The target is the UPF0213 protein lmo0166: MAKASEHFFYVLKCSDNSYYGGYTTDVLRREAEHNAGIRCKYTKTRRPVKVIHFEKFETRSEATKAEAAFKKLSRKNKDAYLIQREEESE

The starting design is a minibinder of 73 residues: SEKEKRIRVLREKIASTISMIERNPKYYGEIIEKNKGDPELAGEIAYALVVLQESRMERLARYIRKLEEVLAQ

Here is the predicted structure of the unmutated complex.
Amino acid sequence: MAKASEHFFYVLKCSDNSYYGGYTTDVLRREAEHNAGIRCKYTKTRRPVKVIHFEKFETRSEATKAEAAFKKLSRKNKDAYLIQREEESE
Amino acid sequence: SEKEKRIRVLREKIASTISMIERNPKYYGEIIEKNKGDPELAGEIAYALVVLQESRMERLARYIRKLEEVLAQ
């Protein structure tokens, strides 16, 4: 039985404590790619990086909208968003 | 209830963390193999795996302790 593609928005915490937001269909594969310096200049110089948050969506468009929304947040608001998601949805 | 919601969230975090610990070595191993001709980079990738797995094991232990505390309330 074929499985549908999964769509994730994810957040990395980099070695300099900065955040990187991205889109992927496989969170753990993408994390390993970042730590190998593959296809992201920003994280290549900030390794090791760790996925600290991800969200699954039904479509690519939904996941990339979430990614874009996160990227627009100030650092303070990114911190607040991640703390709230860590403590769980309300 | 608030307690039941907290328990559900913690269980989901525990399951997700276990899944990451179990699946992560496959992806890193594949990329390490592809980079065996560059020992410095392969070593950096392997180091990243070790650091991440240790961090995730510590996180797992914290979630389990938090769950135990909530259940004891």

The site spans a target helix carrying Leu28, Glu31, Ala32 and Asn35, a strand running through Lys50 and Phe54, and an acidic stretch around Glu86. The binder meets it with two helices. All structures and binding effects described here are computed, and none has been measured. Each candidate makes replacements in the baseline, the best binder up to that point.

What follows from changing valine 9 to leucine and alanine 48 to leucine? Val9, on the binder's first helix, has no lasting target contact, while Ala48, on the second, rests against target Asn35.

Result: The predicted effect is negative, and the baseline stays. No reliable pose emerges. Crowding near target Asn35 is plausible, but the two replacements cannot be judged separately.

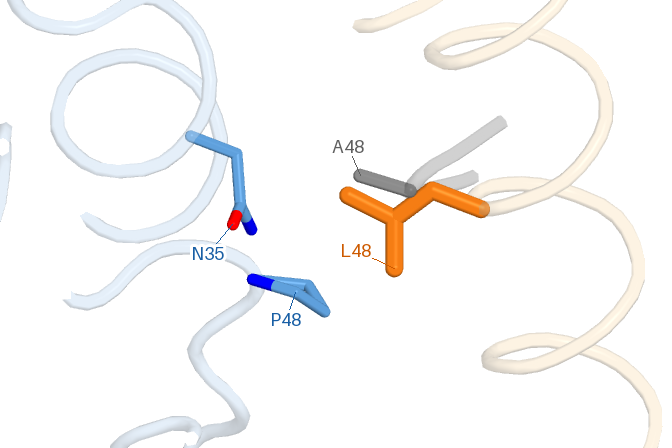
Alanine 48 to leucine, with the old side chain gray, the new one orange, and target Asn35 and Pro48 blue. Each close-up shows one of several predicted models, with close polar atoms joined by dashes; the text counts only contacts that most of the models share.

How does the binder fare on changing leucine 41 to aspartate and tyrosine 63 to histidine? Both sit on the second helix, where Leu41 grazes target Ala36 and Arg47, and Tyr63 hydrogen-bonds to target Glu86.

Result: The predicted loss is large. The binder cannot be placed with confidence, so contacts offer no explanation, though the shorter histidine might not reach target Glu86.

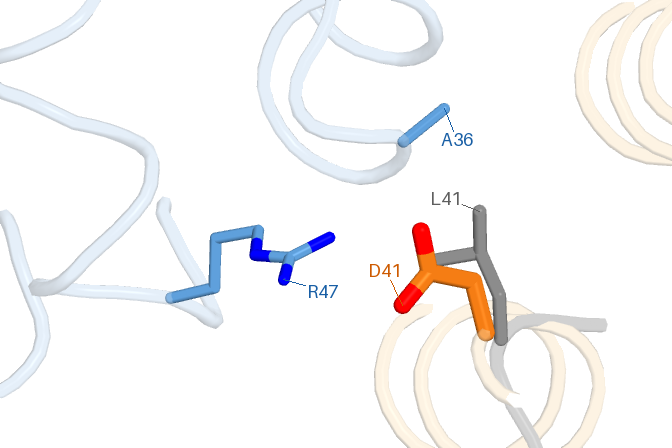
Leucine 41 to aspartate, beside target Ala36 and Arg47.

What does changing asparagine 24 to alanine do? This first-helix residue makes only glancing contact with target Leu28 and Glu31.

Result: A large predicted gain makes this the baseline. Ala24 settles against target Leu28, and binder Arg6, Ser16 and Met20 gain contacts with target Glu87, Phe54 and Val27, respectively, while a few others lapse. A small, nonpolar, helix-favoring residue probably suits the leucine surface better than a polar amide.

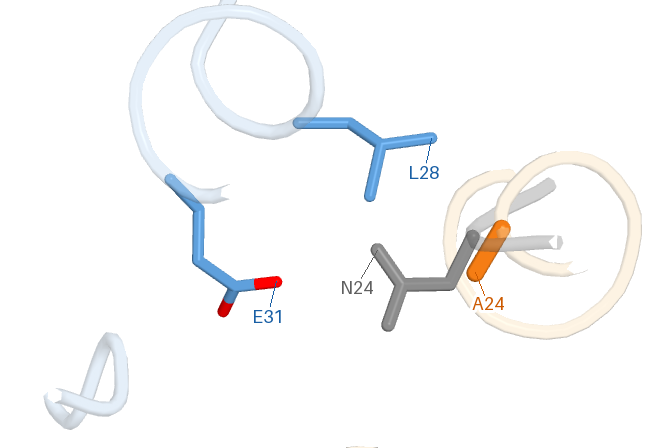
Asparagine 24 to alanine, with target Leu28 and Glu31.

What about valine 9 to arginine, at a position that still has no steady partner on the target?

Result: The replacement is predicted to be harmful. Arg9 only brushes target Gln84 and Arg85, and the contacts just gained by binder Arg6, Ser16 and Met20 disappear. The added charge finds no salt bridge and may unsettle the helix's fit.

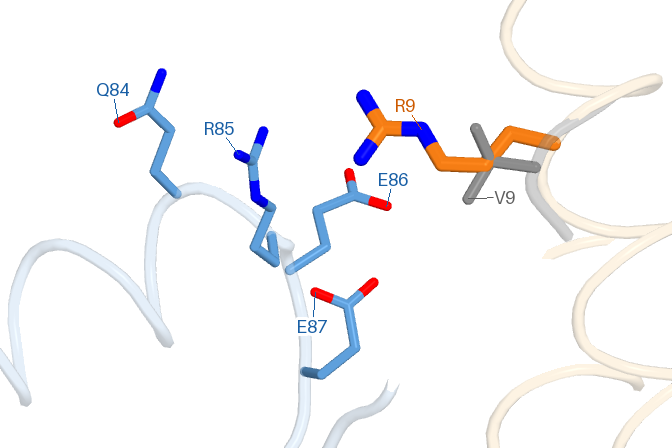
Valine 9 to arginine near target Gln84, Arg85, Glu86 and Glu87, with the old binder laid onto the new pose.

What is the effect of glutamate 12 to arginine? The first-helix glutamate lies just within reach of target Lys56.

Result: This brings a predicted loss. Arg12 lies against target Glu90, while binder Arg6, Ser16 and Met20 lose those same contacts. A positive charge may be a poorer neighbor for the target's lysine than a negative one.

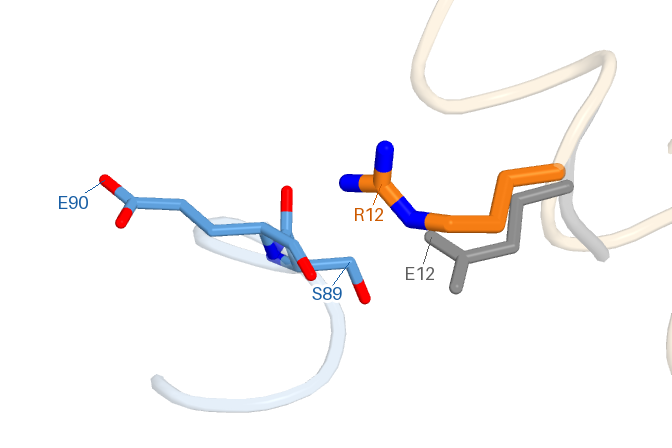
Glutamate 12 to arginine near target Ser89 and Glu90, with the old binder overlaid on the new pose.

Does changing arginine 62 to lysine matter? From the second helix, Arg62 forms a salt bridge with target Glu86, hydrogen-bonds to its backbone and touches target Glu88.

Result: The predicted effect is negative. Lys62 keeps the charge but holds no consistent contact. Arginine's longer reach and branched, hydrogen-bonding tip probably let it engage side chain and backbone together.

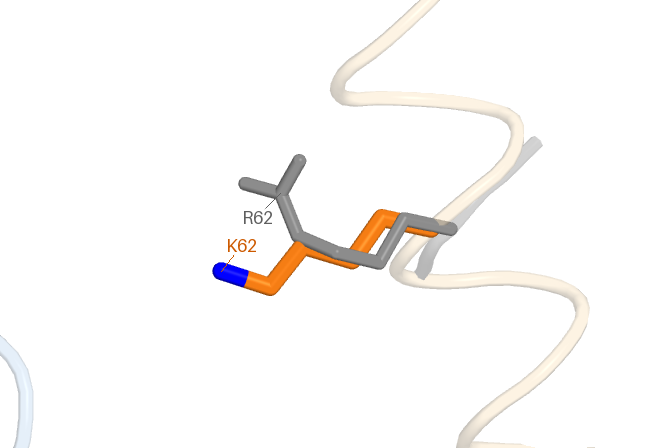
Arginine 62 to lysine, with the old binder overlaid on the new pose and no target residue near enough to draw.

What comes of changing isoleucine 31 to valine, where the first helix meets target Ala32?

Result: It is predicted to be very harmful. Val31 still touches target Ala32, so the local contacts do not explain the size of the loss. Binder Arg6, Ser16 and Met20 again lose contacts, suggesting that the shorter side chain alters how the helix sits.

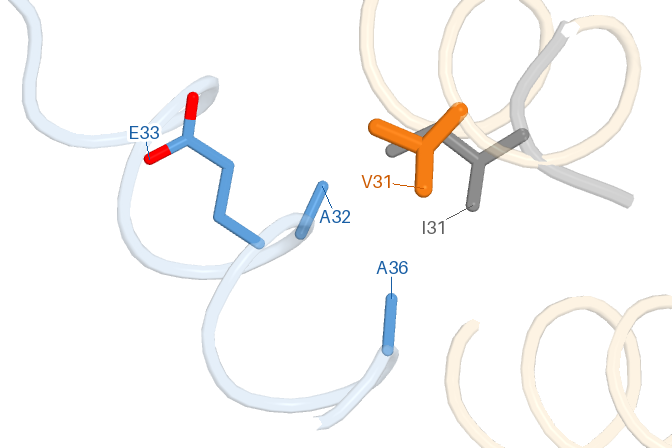
Isoleucine 31 to valine, facing target Ala32, Glu33 and Ala36.

How does tyrosine 27 to leucine compare with the baseline? Tyr27, on the first helix, hydrogen-bonds to target Asp26 and lies across target Leu28 and Arg29.

Result: The predicted effect is positive, and Leu27 is carried forward. It keeps the packing against target Leu28 and Arg29 without the hydrogen bond, and binder Tyr28 loses its bond to target Asn35. Nonpolar fit seems to matter more here than the hydroxyl, and leucine also favors a helix.

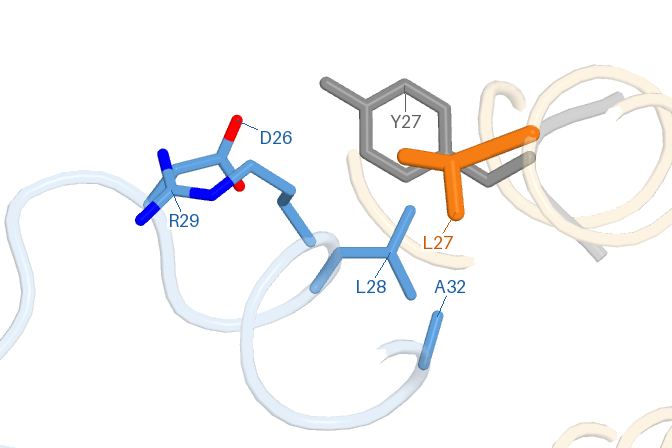
Tyrosine 27 to leucine, among target Asp26, Leu28, Arg29 and Ala32.

And leucine 27 to proline, at that same contact with target Leu28 and Arg29?

Result: A large predicted loss leaves leucine in place. Pro27 touches the same residues, but the pose moves and binder Lys13 loses hydrogen bonds to target His53 and the Phe54 backbone. Proline lacks a backbone amide hydrogen and probably distorts the helix.

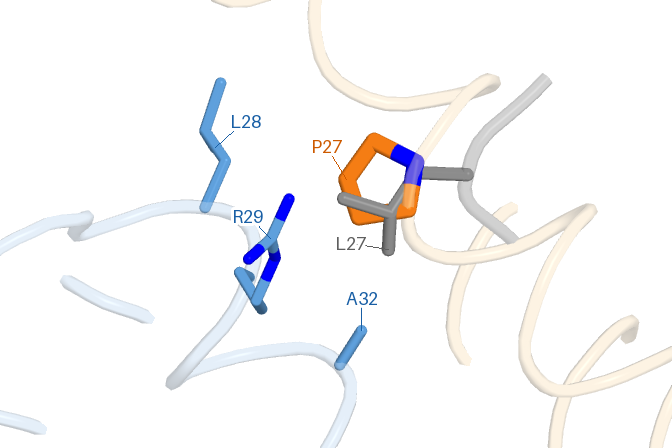
Leucine 27 to proline, with target Leu28, Arg29 and Ala32.

What happens with arginine 56 to glutamate? This second-helix arginine forms a salt bridge with target Glu31.

Result: The predicted effect is strongly negative. Glu56 has no stable partner, and binder Lys13 loses its hydrogen bonds to the target strand. The likely cause is the exchange of attraction for repulsion at target Glu31.

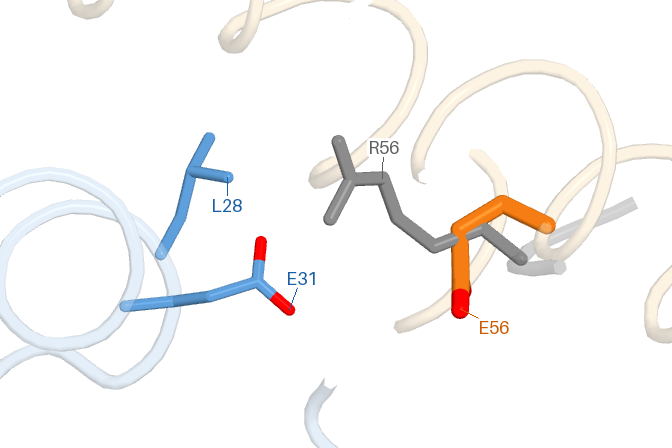
Arginine 56 to glutamate, near target Leu28 and Glu31.

How does the interface respond to methionine 20 to arginine? Met20 extends from the first helix to target Val27, Leu28 and Phe54.

Result: The candidate shows a large predicted loss. Of those target partners, Arg20 keeps only Phe54. This hydrophobic patch probably offers too little to repay the cost of burying a charge.

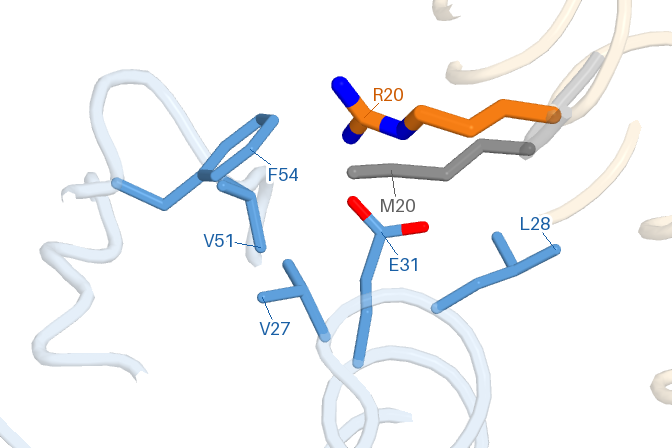
Methionine 20 to arginine, amid target Val27, Leu28, Glu31, Val51 and Phe54.

What if a candidate combines glutamate 12 to aspartate with arginine 23 to isoleucine? On the first helix, Glu12 skims target Lys56, while Arg23 pairs with target Asp26 and leans on target Leu28.

Result: Together they are predicted to be very harmful. Asp12 has no steady contact, and Ile23 retains the packing but not the salt bridge. Both the missing charge pair and the shorter acid could contribute.

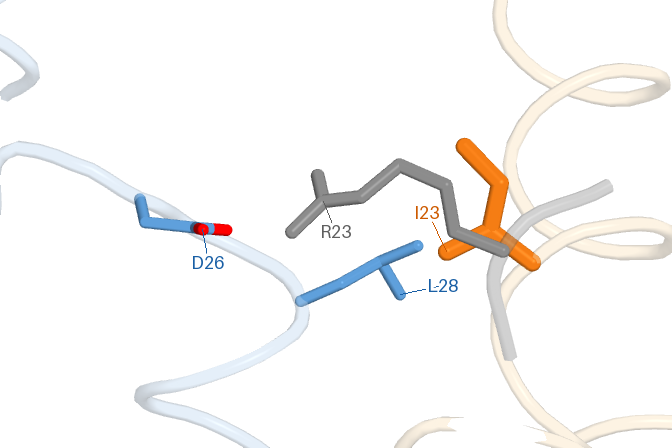
Arginine 23 to isoleucine, beside target Asp26 and Leu28.

What do serine 16 to glutamate and leucine 52 to serine do together? Ser16, on the first helix, touches target Phe54, and Leu52, on the second, lies against target Glu31 and Lys50.

Result: The pair is predicted to be helpful, and both enter the baseline. Glu16 packs against target Phe8 and Phe54 and forms a salt bridge with target Lys56, despite the like charge of target Glu6 nearby. Ser52 hydrogen-bonds to target Glu31. Better polar pairing may explain the gain, though neither replacement can be credited alone.

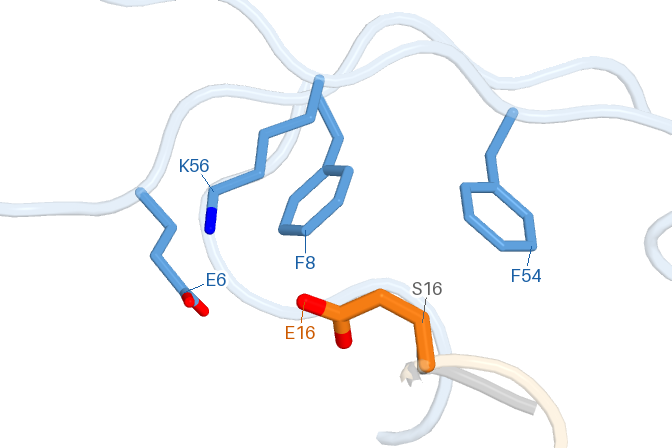
Serine 16 to glutamate, with target Glu6, Phe8, Phe54 and Lys56.

Where do alanine 24 to glycine and arginine 56 to tyrosine lead? Binder Ala24 sits against target Leu28, and binder Arg56 pairs with target Glu31.

Result: They lead to a predicted loss. Gly24 hardly reaches target Leu28, while Tyr56 contacts target Leu28, Glu31 and Val51 and hydrogen-bonds to the glutamate. These contacts may not offset the lost salt bridge and a more flexible helix, but the effects are not separated.

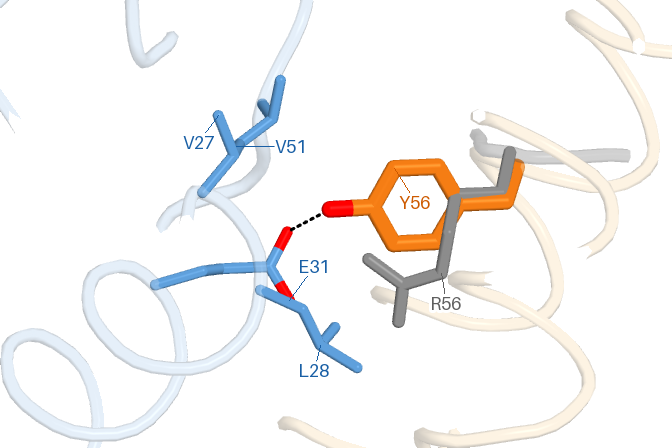
Arginine 56 to tyrosine, near target Val27, Leu28, Glu31 and Val51.

What about lysine 13 to tryptophan with arginine 59 to leucine? First-helix Lys13 hydrogen-bonds to target His53 and the Phe54 backbone and forms a salt bridge with target Glu86. Second-helix Arg59 lies along target Val51 and Ile52, bonding to the valine's backbone.

Result: The predicted effect is negative. Trp13 rests on target Phe54 and Glu55, and Leu59 on target Ile52 and Phe54, but their polar bonds are gone. Binder Arg62 and Tyr63 also lose hydrogen bonds to target Glu86. Packing alone appears a poor substitute here.

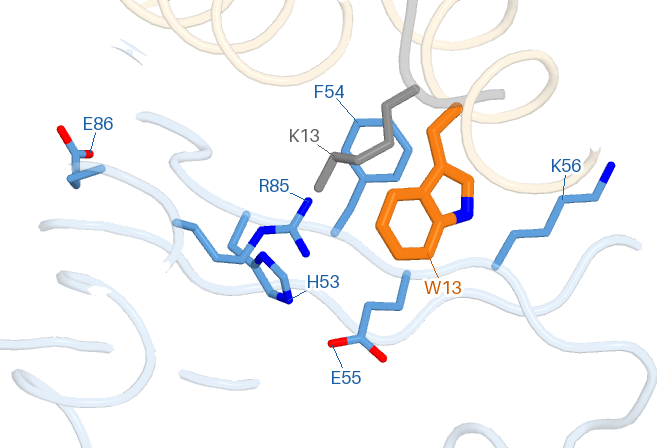
Lysine 13 to tryptophan, with target His53 through Lys56, Arg85 and Glu86.

How does serine 52 to arginine fare, given that the serine hydrogen-bonds to target Glu31?

Result: The predicted loss is large, although Arg52 forms a salt bridge with target Glu31 and touches target Lys50. Binder Glu12 loses the salt bridge it makes to target Lys56 in this baseline, and binder Lys13 its bond to the target's Phe54 backbone. The extra bulk may disturb the wider fit.

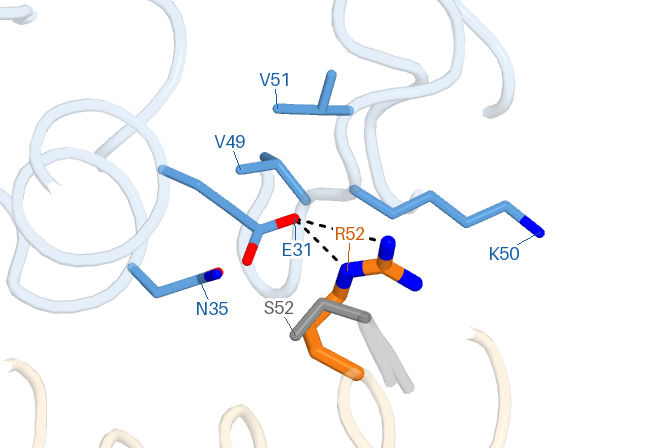
Serine 52 to arginine, among target Glu31, Asn35, Val49, Lys50 and Val51.

What follows from arginine 23 to histidine plus serine 52 to tyrosine? Binder Arg23 engages target Asp26 and Leu28, and binder Ser52 bonds to target Glu31.

Result: The combination is predicted to be very harmful. His23 loses the salt bridge and only grazes target Leu28. Tyr52 trades target Glu31 for target Pro48, Val49 and Lys50, bonding to the valine's backbone. The lost charge pair, the bulk at position 52, or both may be responsible.

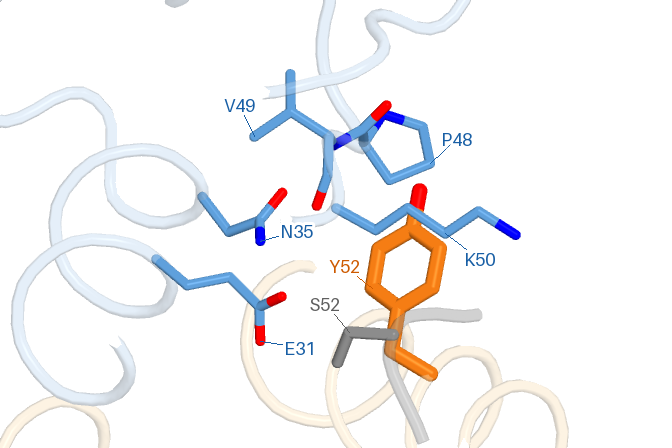
Serine 52 to tyrosine, with target Glu31, Asn35, Pro48, Val49 and Lys50.

What is the effect of tyrosine 28 to histidine with isoleucine 31 to leucine? Both first-helix residues touch target Ala32, and Tyr28 also hydrogen-bonds to target Glu31 and Asn35.

Result: The pair is predicted to be harmless but brings no clear gain, so the baseline stays. His28 loses the hydrogen bonds and scarcely meets target Ala32, while Leu31 keeps that contact. New contacts from binder Leu41 to target Ala36 and binder Arg62 to target Glu88 may compensate.

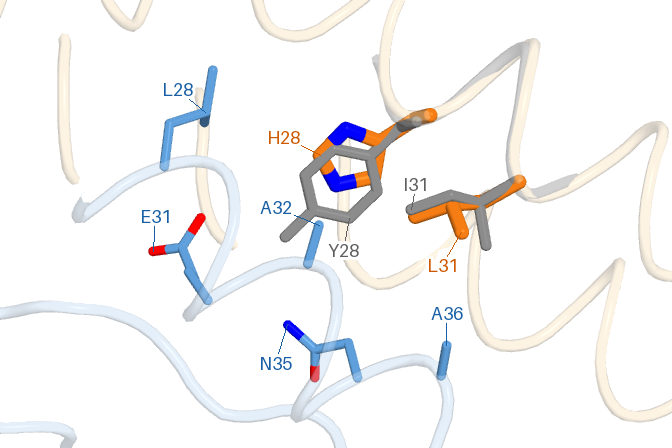
Tyrosine 28 to histidine and isoleucine 31 to leucine, facing target Leu28, Glu31, Ala32, Asn35 and Ala36.

The best design overall carries serine 16 to glutamate, asparagine 24 to alanine, tyrosine 27 to leucine and leucine 52 to serine. It shows a large predicted gain over the start, and its interface is modelled with confidence.

Its sequence is: SEKEKRIRVLREKIAETISMIERAPKLYGEIIEKNKGDPELAGEIAYALVVSQESRMERLARYIRKLEEVLAQ

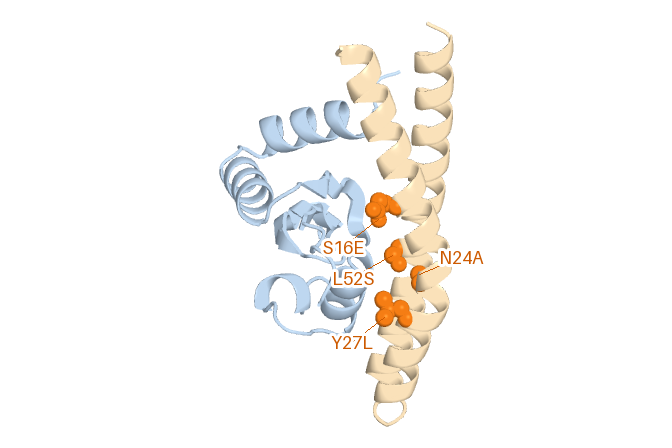
The whole final complex, with the target pale blue, the binder pale orange and side chains that differ from the start as orange spheres.

Against this target, the predictions favor a nonpolar face around target Leu28: methionine at binder position 20, reaching target Val27 and Phe54 as well, alanine at 24 and leucine at 27. At binder position 31, over target Ala32, isoleucine is preferred to valine, and leucine appears tolerated in the one pairing tried.

Around that face, they favor matched polar partners. Binder Arg56 pairs with target Glu31, and binder Arg62 with target Glu86, each supported by a single replacement. Evidence from paired replacements also points to binder Arg23 for target Asp26, binder Glu16 for target Lys56, binder Lys13 and Arg59 for the target strand's backbone, and a small hydrogen-bonding residue at binder position 52.

On the binder, the predictions argue against arginine at 9, 12 or 20, proline at 27, bulk at 52, an acid at 56 and lysine at 62. They favor side chains that fit their own spot while leaving the rest of the interface in place.